Designing a minibinder against a bacterial peptidase M48 domain-containing protein

We begin with a tyrosine on one of the target's helices, its ring offering a nonpolar face and its hydroxyl a hydrogen bond. The target is a bacterial peptidase M48 domain-containing protein, and our binder has 69 residues. Every structure and binding effect we discuss is computed, and none is measured.

The target sequence: MQFGPQKVSFRARNLILLATIMVQACATNPVTGKQDFVMMSEQQEVSLGKSYHQQVLKEYSVYQEPGLQAYVDRIGQDLAAKSHRPHLNWTFTLLDSPEVNAFATPGGYVYITRGIMAYMQDEADLAGVIGHEIGHVTARHSVR

The starting binder: QDLSSPYLLFVIPRPGSPDGKDLSPYIIPREELRTATDEEIEAFFAQHPGLSPAQRERILRRRDRLQAQ

A model of the two together, with the target as the first chain:
């Protein structure tokens, strides 16, 4: 009753909790985003993201398909490793929501709904969606 | 959905979904599908009763084509 080794399995299931999200917490960045850089340290950014993650898990169920979650993780981590902030502890969480949505919070927390996943026609579509969300996180905290 | 794709993505409408638009997406990794036995496939179908007969046939046909390579 399994498909191959431990890499990815349909049969695995997780029980996980929900929370909710701020999609648009961007401060105005008139030039290079300097105001964001001055107002929040990376440690503060990560702490804020942890708090928002708890809120997201209160409002949303995690989509309980470990194989699909692992696929999203692979794409997301590959993209994050090539980003301007590869050192963040990036997470990519599938949410059990029919909404067509994806969003990110400070500190490298990215969320993708099963609703938007259902419309992905290929890996490039998924990479585009995740890459856009990664870009929001990297733009908020550029170290200079 | 070509045979070189690393995954087979499919969607199952949730019961009671208006117009069938509340969809649950699933993937099957290509290598897992290529090596799946008939027993493993039947267990997968039992765990996803919302699969249509056409979707079941598509999954079996894809597995068989992958094994013929």
């Amino acid at each position: 009753m399994q498909f191959g080794p431990q890499k990815v399995s349909f049969r695995a299931r997780n029980l996980i909790l929900l929370a909710t999200i701020m999609v648009q917490a961007c401060a105005t960045n008139p030039v290079t985003g300097k105001q964001d850089f001055v107002m929040m340290s990376e440690q503060q950014e990560v702490s804020l993201g942890k708090s928002y993650h708890q809120q997201v898990l209160k409002e949303y169920s995690v989509y309980q398909e470990p194989g699909l979650q692992a696929y999203v993780d692979r794409i997301g981590q590959d993209l994050a490793a090539k980003s301007h902030r590869p050192h963040l502890n990036w997470t990519f969480t599938l949410l059990d929501s029919p909404e067509v949505n994806a969003f990110a919070t400070p500190g490298g927390y990215v969320y993708i709904t099963r609703g938007i996943m259902a419309y992905m026609q290929d890996e490039a579509d998924l990479a585009g969606v995740i890459g856009h969300e990664i870009g929001h996180v990297t733009a908020r905290h550029s170290v200079r | 959905q070509d045979l070189s794709s690393p995954y087979l993505l499919f969607v199952i409408p949730r019961p009671g979904s208006p117009d069938g638009k509340d969809l649950s997406p699933y993937i099957i990794p290509r290598e897992e599908l290529r090596t799946a036995t008939d027993e493993e496939i039947e267990a997968f179908f039992a765990q996803h009763p919302g699969l249509s007969p056409a979707q079941r046939e598509r999954i079996l046909r894809r597995r068989d084509r992958l094994q013929a390579q």

That tyrosine is the target's Tyr71. The binder meets it with Tyr7 from its first strand and Ile27 from its second, while binder Arg14 and Asp22 form salt bridges with target Asp96 and Arg114, respectively. Each mutant alters the binder and is compared with the working design, the best so far.

1. With p.Leu23Glu, p.Glu40Thr and p.Phe44Tyr, the mutant underperforms in silico and cannot be placed reliably on the target. Binder Leu23 normally rests against target Ala118 and hydrogen-bonds through its backbone to target Arg114. Glutamate may suit that small nonpolar neighbour poorly, though the two substitutions in the second helix could also matter.

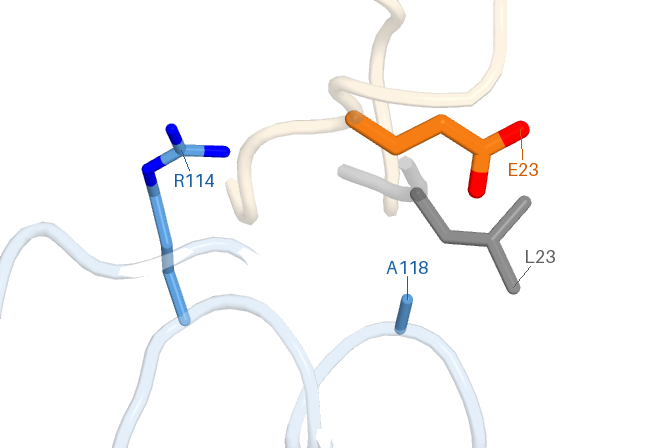
Here is p.Leu23Glu near target Arg114 and Ala118, with the old side chain gray, the new one orange and target residues blue. Each close-up shows one of several predicted models, with close polar atoms joined by dashes; the discussion ignores those that don't recur across predictions.

2. Combining p.Tyr7Phe, p.Leu9Arg and p.Leu23Phe gives a mutant predicted to bind more weakly, with an uncertain position. It removes a hydroxyl near target Tyr71, enlarges the side chain at target Ala118 and puts a charge where binder Leu9 grazes target Met117 and Met120. Arginine among methionines is one plausible cost.

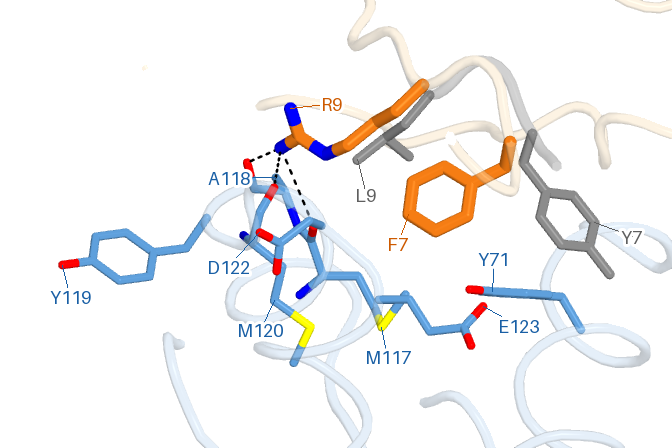
We see p.Leu9Arg and p.Tyr7Phe with target Tyr71, Met117 and Met120.

3. Next come p.Arg14Glu, p.Ile27Tyr and p.Glu40Asp, which come out behind in the prediction, leaving no dependable complex. Glutamate cannot keep binder Arg14's salt bridge to target Asp96 and may repel it. Tyrosine may also crowd the spot binder Ile27 fills against target Gly67, Leu68 and Tyr71.

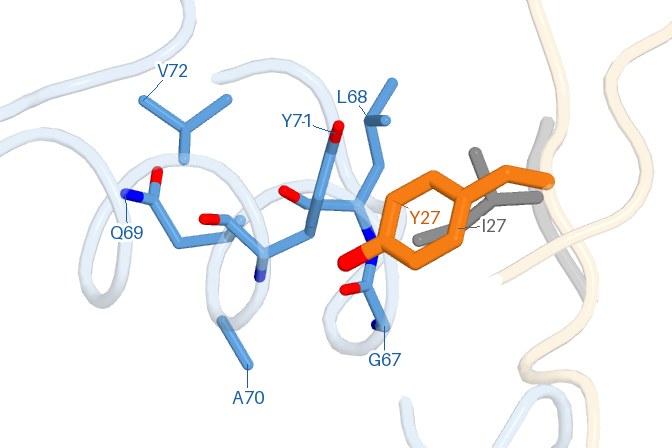
Overlaid on the earlier pose, p.Ile27Tyr appears by target Gly67, Leu68 and Tyr71.

4. The pair p.Tyr7Gly and p.Leu9Phe underperforms in silico, and its docking is unresolved. Glycine removes the ring lying against target Tyr71 and may loosen the binder's first strand. We cannot judge the phenylalanine separately.

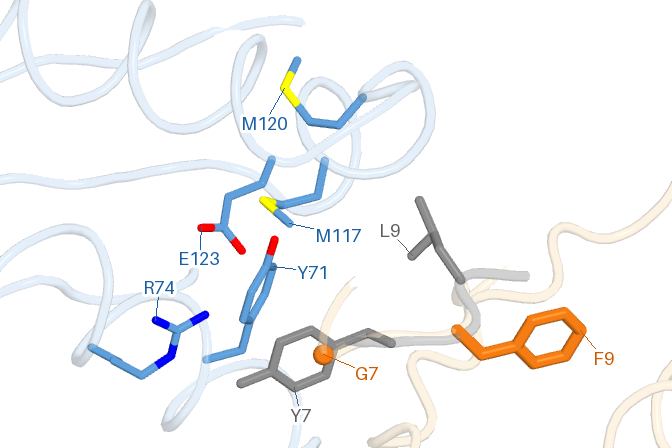
This overlay on the earlier pose shows p.Leu9Phe and p.Tyr7Gly with target Tyr71, Met117 and Met120.

5. Pairing p.Leu8Ile with p.Leu9Phe, we get weaker predicted binding and no trustworthy placement. Binder Leu8 has no lasting hold on the target, and its neighbour Leu9 only brushes the target methionines, so the contacts offer no explanation.

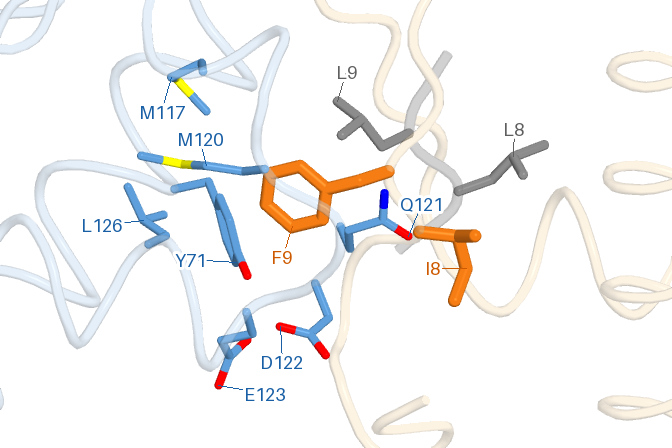
The view shows p.Leu9Phe and p.Leu8Ile with target Tyr71, Met117 and Met120.

6. A mutant carrying p.Pro25Val, p.Glu32Pro and p.Ile41Met comes out behind in the prediction, its orientation unclear. Binder Pro25 nestles among target Tyr63, Leu68, Arg114 and Met117, a fit valine may not reproduce. The new proline could also disturb the binder's first helix.

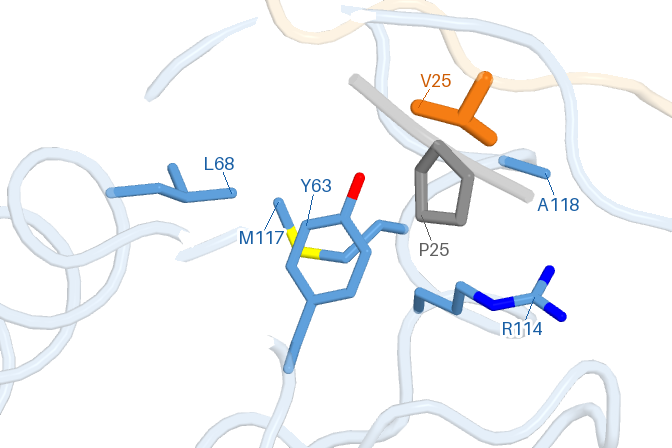
Here p.Pro25Val appears among target Tyr63, Leu68, Arg114 and Met117.

7. With p.Ile27Met and p.Glu32Ile, binding is predicted to weaken, and no firm arrangement emerges. Binder Ile27 is compact and branched, which may suit target Leu68 and Tyr71 better than flexible methionine does. Binder Glu32 has no regular target partner to lose.

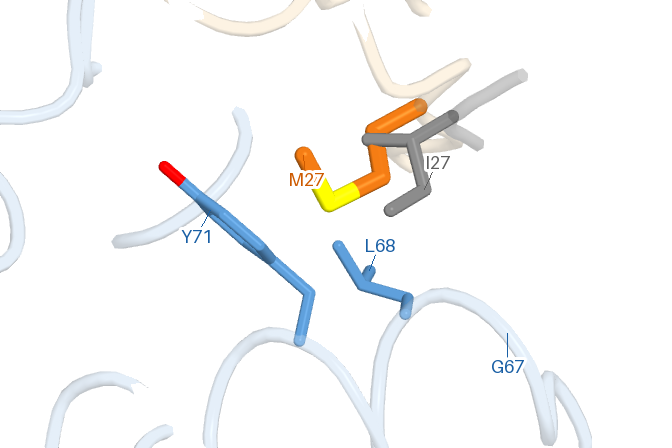
We look at p.Ile27Met beside target Gly67, Leu68 and Tyr71.

8. Together, p.Leu3Tyr and p.Ser24Asp underperform in silico, with the binder's location in doubt. Binder Leu3 sits in a loop without consistent target contact, and binder Ser24 just skims target Tyr63. Such faint contacts do not account for the result.

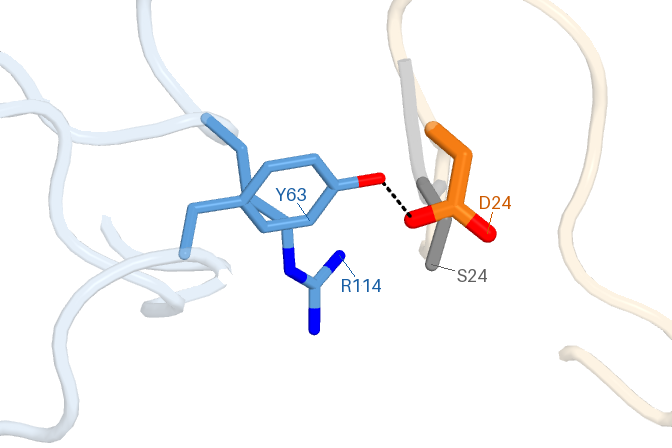
This is p.Ser24Asp near target Tyr63 and Arg114.

9. For p.Glu32Ile, p.Glu39Lys and p.Glu40Phe, the prediction is weaker binding, without a credible complex. None of these glutamates on the binder's helices engages the target steadily. Any effect may be indirect, through overall charge or folding.

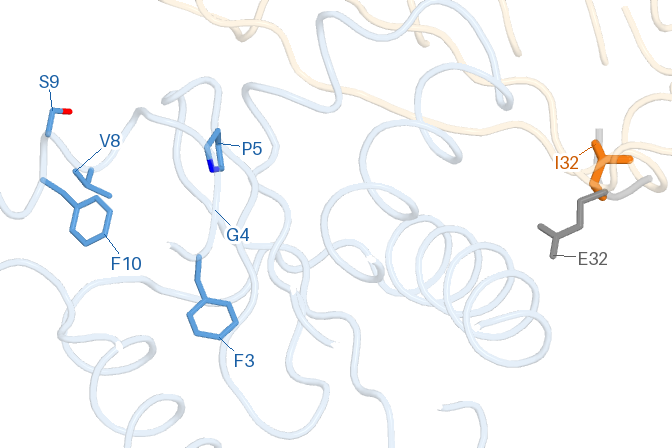
The substitution p.Glu32Ile is drawn with target Phe3, Pro5 and Phe10.

10. Now p.Ser24Trp joins p.Pro25Glu, and the mutant comes out behind in the prediction, with no convincing placement. A bulky ring arrives near target Tyr63, while a charge replaces binder Pro25 in its largely nonpolar niche. Either could spoil the second strand's fit.

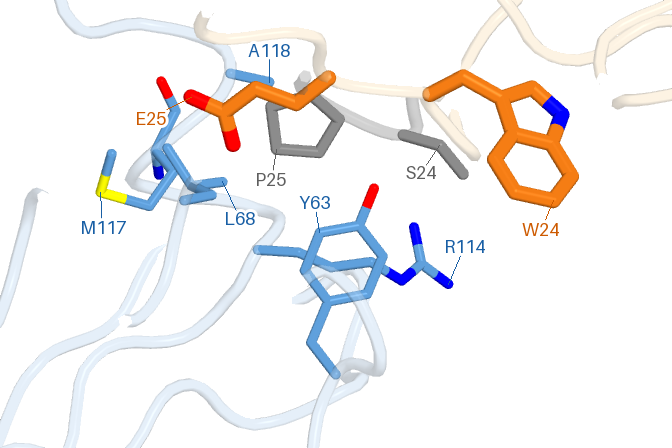
Laid onto the earlier pose, p.Pro25Glu and p.Ser24Trp appear with target Tyr63, Leu68 and Met117.

11. With p.Glu32Tyr and p.Phe44Leu, predicted binding stays about level. Neither of these binder helix positions holds the target before or after. The starting sequence remains our working design.

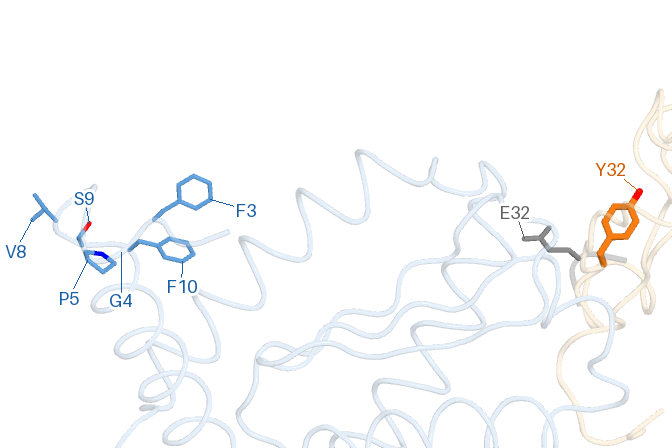
Here we see p.Glu32Tyr with target Phe3, Pro5 and Phe10.

12. The combination of p.Leu9Phe and p.Val11Pro outperforms in silico, and we carry both forward. Binder Phe9 now presses against target Tyr71, Met117, Met120, Gln121, Asp122, Glu123 and Leu126, and forms a hydrogen bond between its backbone and Gln121's. Binder Pro11 touches target Ala118 more lightly than valine did. As the binder repositions, its Ser24 gains a hydrogen bond to target Tyr63, its Pro25 lets go of that tyrosine, and its Leu23 leaves target Ala118. The ring seems to fill space leucine left open, but mutants 4 and 5 also carry it, so its value apparently depends on its neighbours.

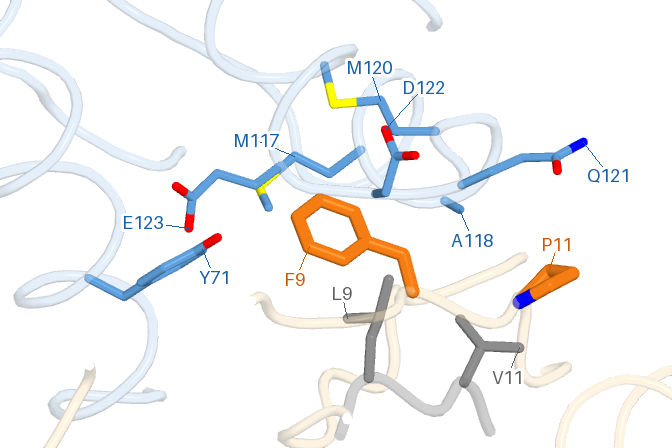
We see p.Leu9Phe and p.Val11Pro with target Tyr71, Met117, Ala118 and Met120.

13. Adding p.Pro6Phe and p.Ser24Asp, we find a mutant predicted to bind far more tightly, and it becomes the working design. Binder Phe6 lies along target Asp122, Glu123 and Ala124, where proline had no stable contact. Binder Asp24 keeps serine's hydrogen bond to target Tyr63. Another shift restores the packing of binder Leu23 against target Ala118 and of binder Pro25 against target Tyr63. Added aromatic coverage is a plausible reason, especially as aspartate did not rescue mutant 8, but neither substitution is tested alone.

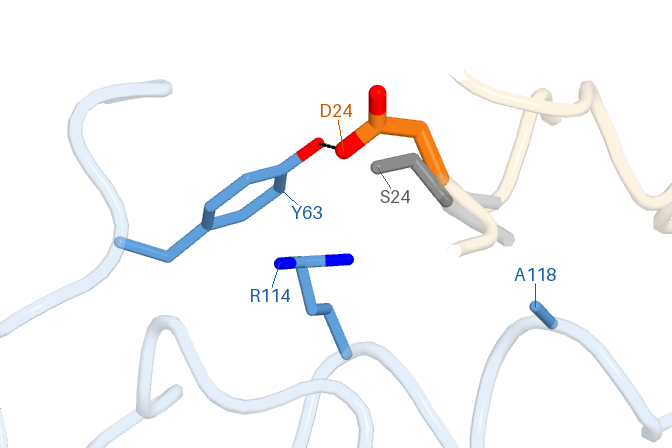
The view centres on p.Ser24Asp with target Tyr63, Arg114 and Ala118.

14. With p.Gln1Met, p.Leu3Lys and p.Phe9Tyr, the mutant comes out ahead in the prediction, and all three enter the working design. The binder adjusts its position, and its previously unengaged first residues reach the target: Met1 meets target Tyr71, and Lys3 lies against target Arg74. That second contact pairs like charges, so it presumably relies on their hydrocarbon stems. Binder Tyr9 retains phenylalanine's contacts and adds a hydrogen bond to target Tyr71. Any of these may contribute.

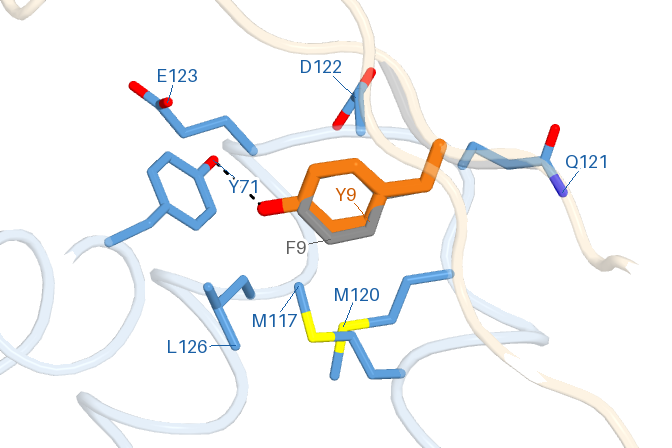
Here p.Phe9Tyr sits among target Tyr71, Met117, Met120 and Leu126.

15. Introducing p.Phe10Lys and p.Ile27Glu, we get far weaker predicted binding and lose any reliable placement. Binder Phe10 only grazes target Ala118, whereas binder Ile27 covers target Leu68 and Tyr71. Burying a carboxylate there is probably costly, though lysine may also unsettle the first strand.

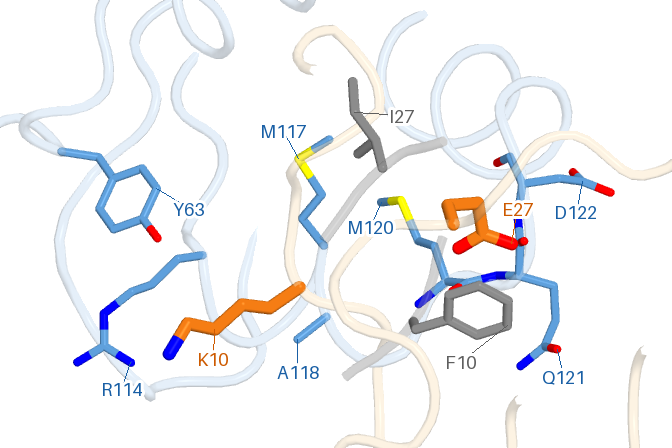
On the earlier pose, p.Ile27Glu and p.Phe10Lys are drawn with target Tyr63, Met117 and Ala118.

16. The mutant with p.Phe6Arg, p.Tyr7His and p.Tyr9His underperforms by a wide margin in silico, and its docking is uncertain. The original binder rings cover target Tyr71 and much of the stretch from Met117 to Leu126, and binder Tyr7 hydrogen-bonds to target Glu123, backbone to backbone. Smaller, more polar histidines probably cover this surface less well. Arginine's charge evidently does not compensate, despite the target's nearby acids.

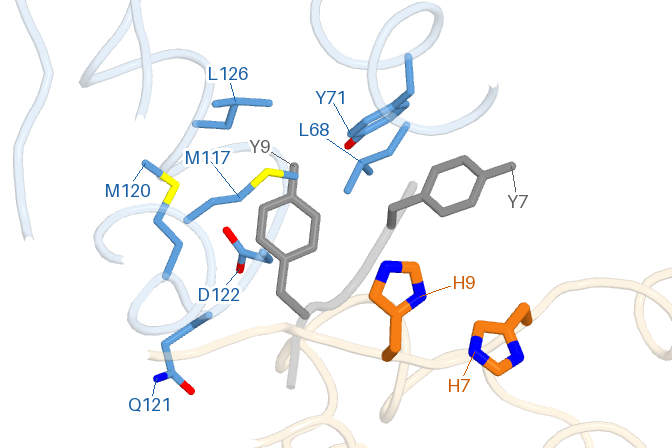
Superposed on the earlier pose, p.Tyr9His and p.Tyr7His appear with target Tyr71, Met117 and Met120.

Our best design is mutant 14, which far outperforms the start in silico and has a confidently modelled interface. Relative to the start, it carries p.Gln1Met, p.Leu3Lys, p.Pro6Phe, p.Leu9Tyr, p.Val11Pro and p.Ser24Asp.

Its sequence: MDKSSFYLYFPIPRPGSPDGKDLDPYIIPREELRTATDEEIEAFFAQHPGLSPAQRERILRRRDRLQAQ

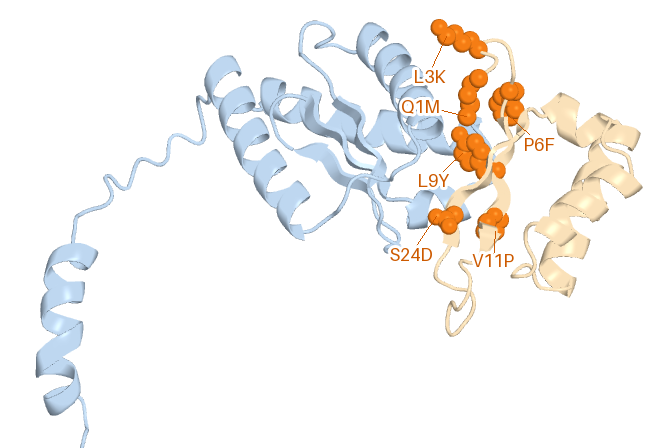
The whole final complex shows the target in pale blue, the binder in pale orange and side chains that differ from the start as orange spheres.

So what does this target want? The predictions favor aromatic rings on and just before the binder's first strand: tyrosine at 9 among target Tyr71, Met117, Met120 and Leu126, tyrosine at 7 against target Tyr71, and phenylalanine at 6 along target Asp122 to Ala124. Backbone hydrogen bonds to target Gln121 and Glu123 accompany them, and binder Met1, Lys3 and Pro11 extend the contact.

On the second strand, the predictions favor keeping nonpolar Leu23, Pro25 and Ile27, with Asp24 hydrogen-bonding to target Tyr63. Binder Arg14 and Asp22 supply complementary charges for target Asp96 and Arg114, and binder Arg62 reaches the backbone of target Gln121.

Since every mutant combines substitutions, our cautions are inferences. The predictions argue against charges at binder positions 9, 23, 25 and 27, against reversing the charge at 14, and against trading the aromatic cluster for smaller or more polar side chains.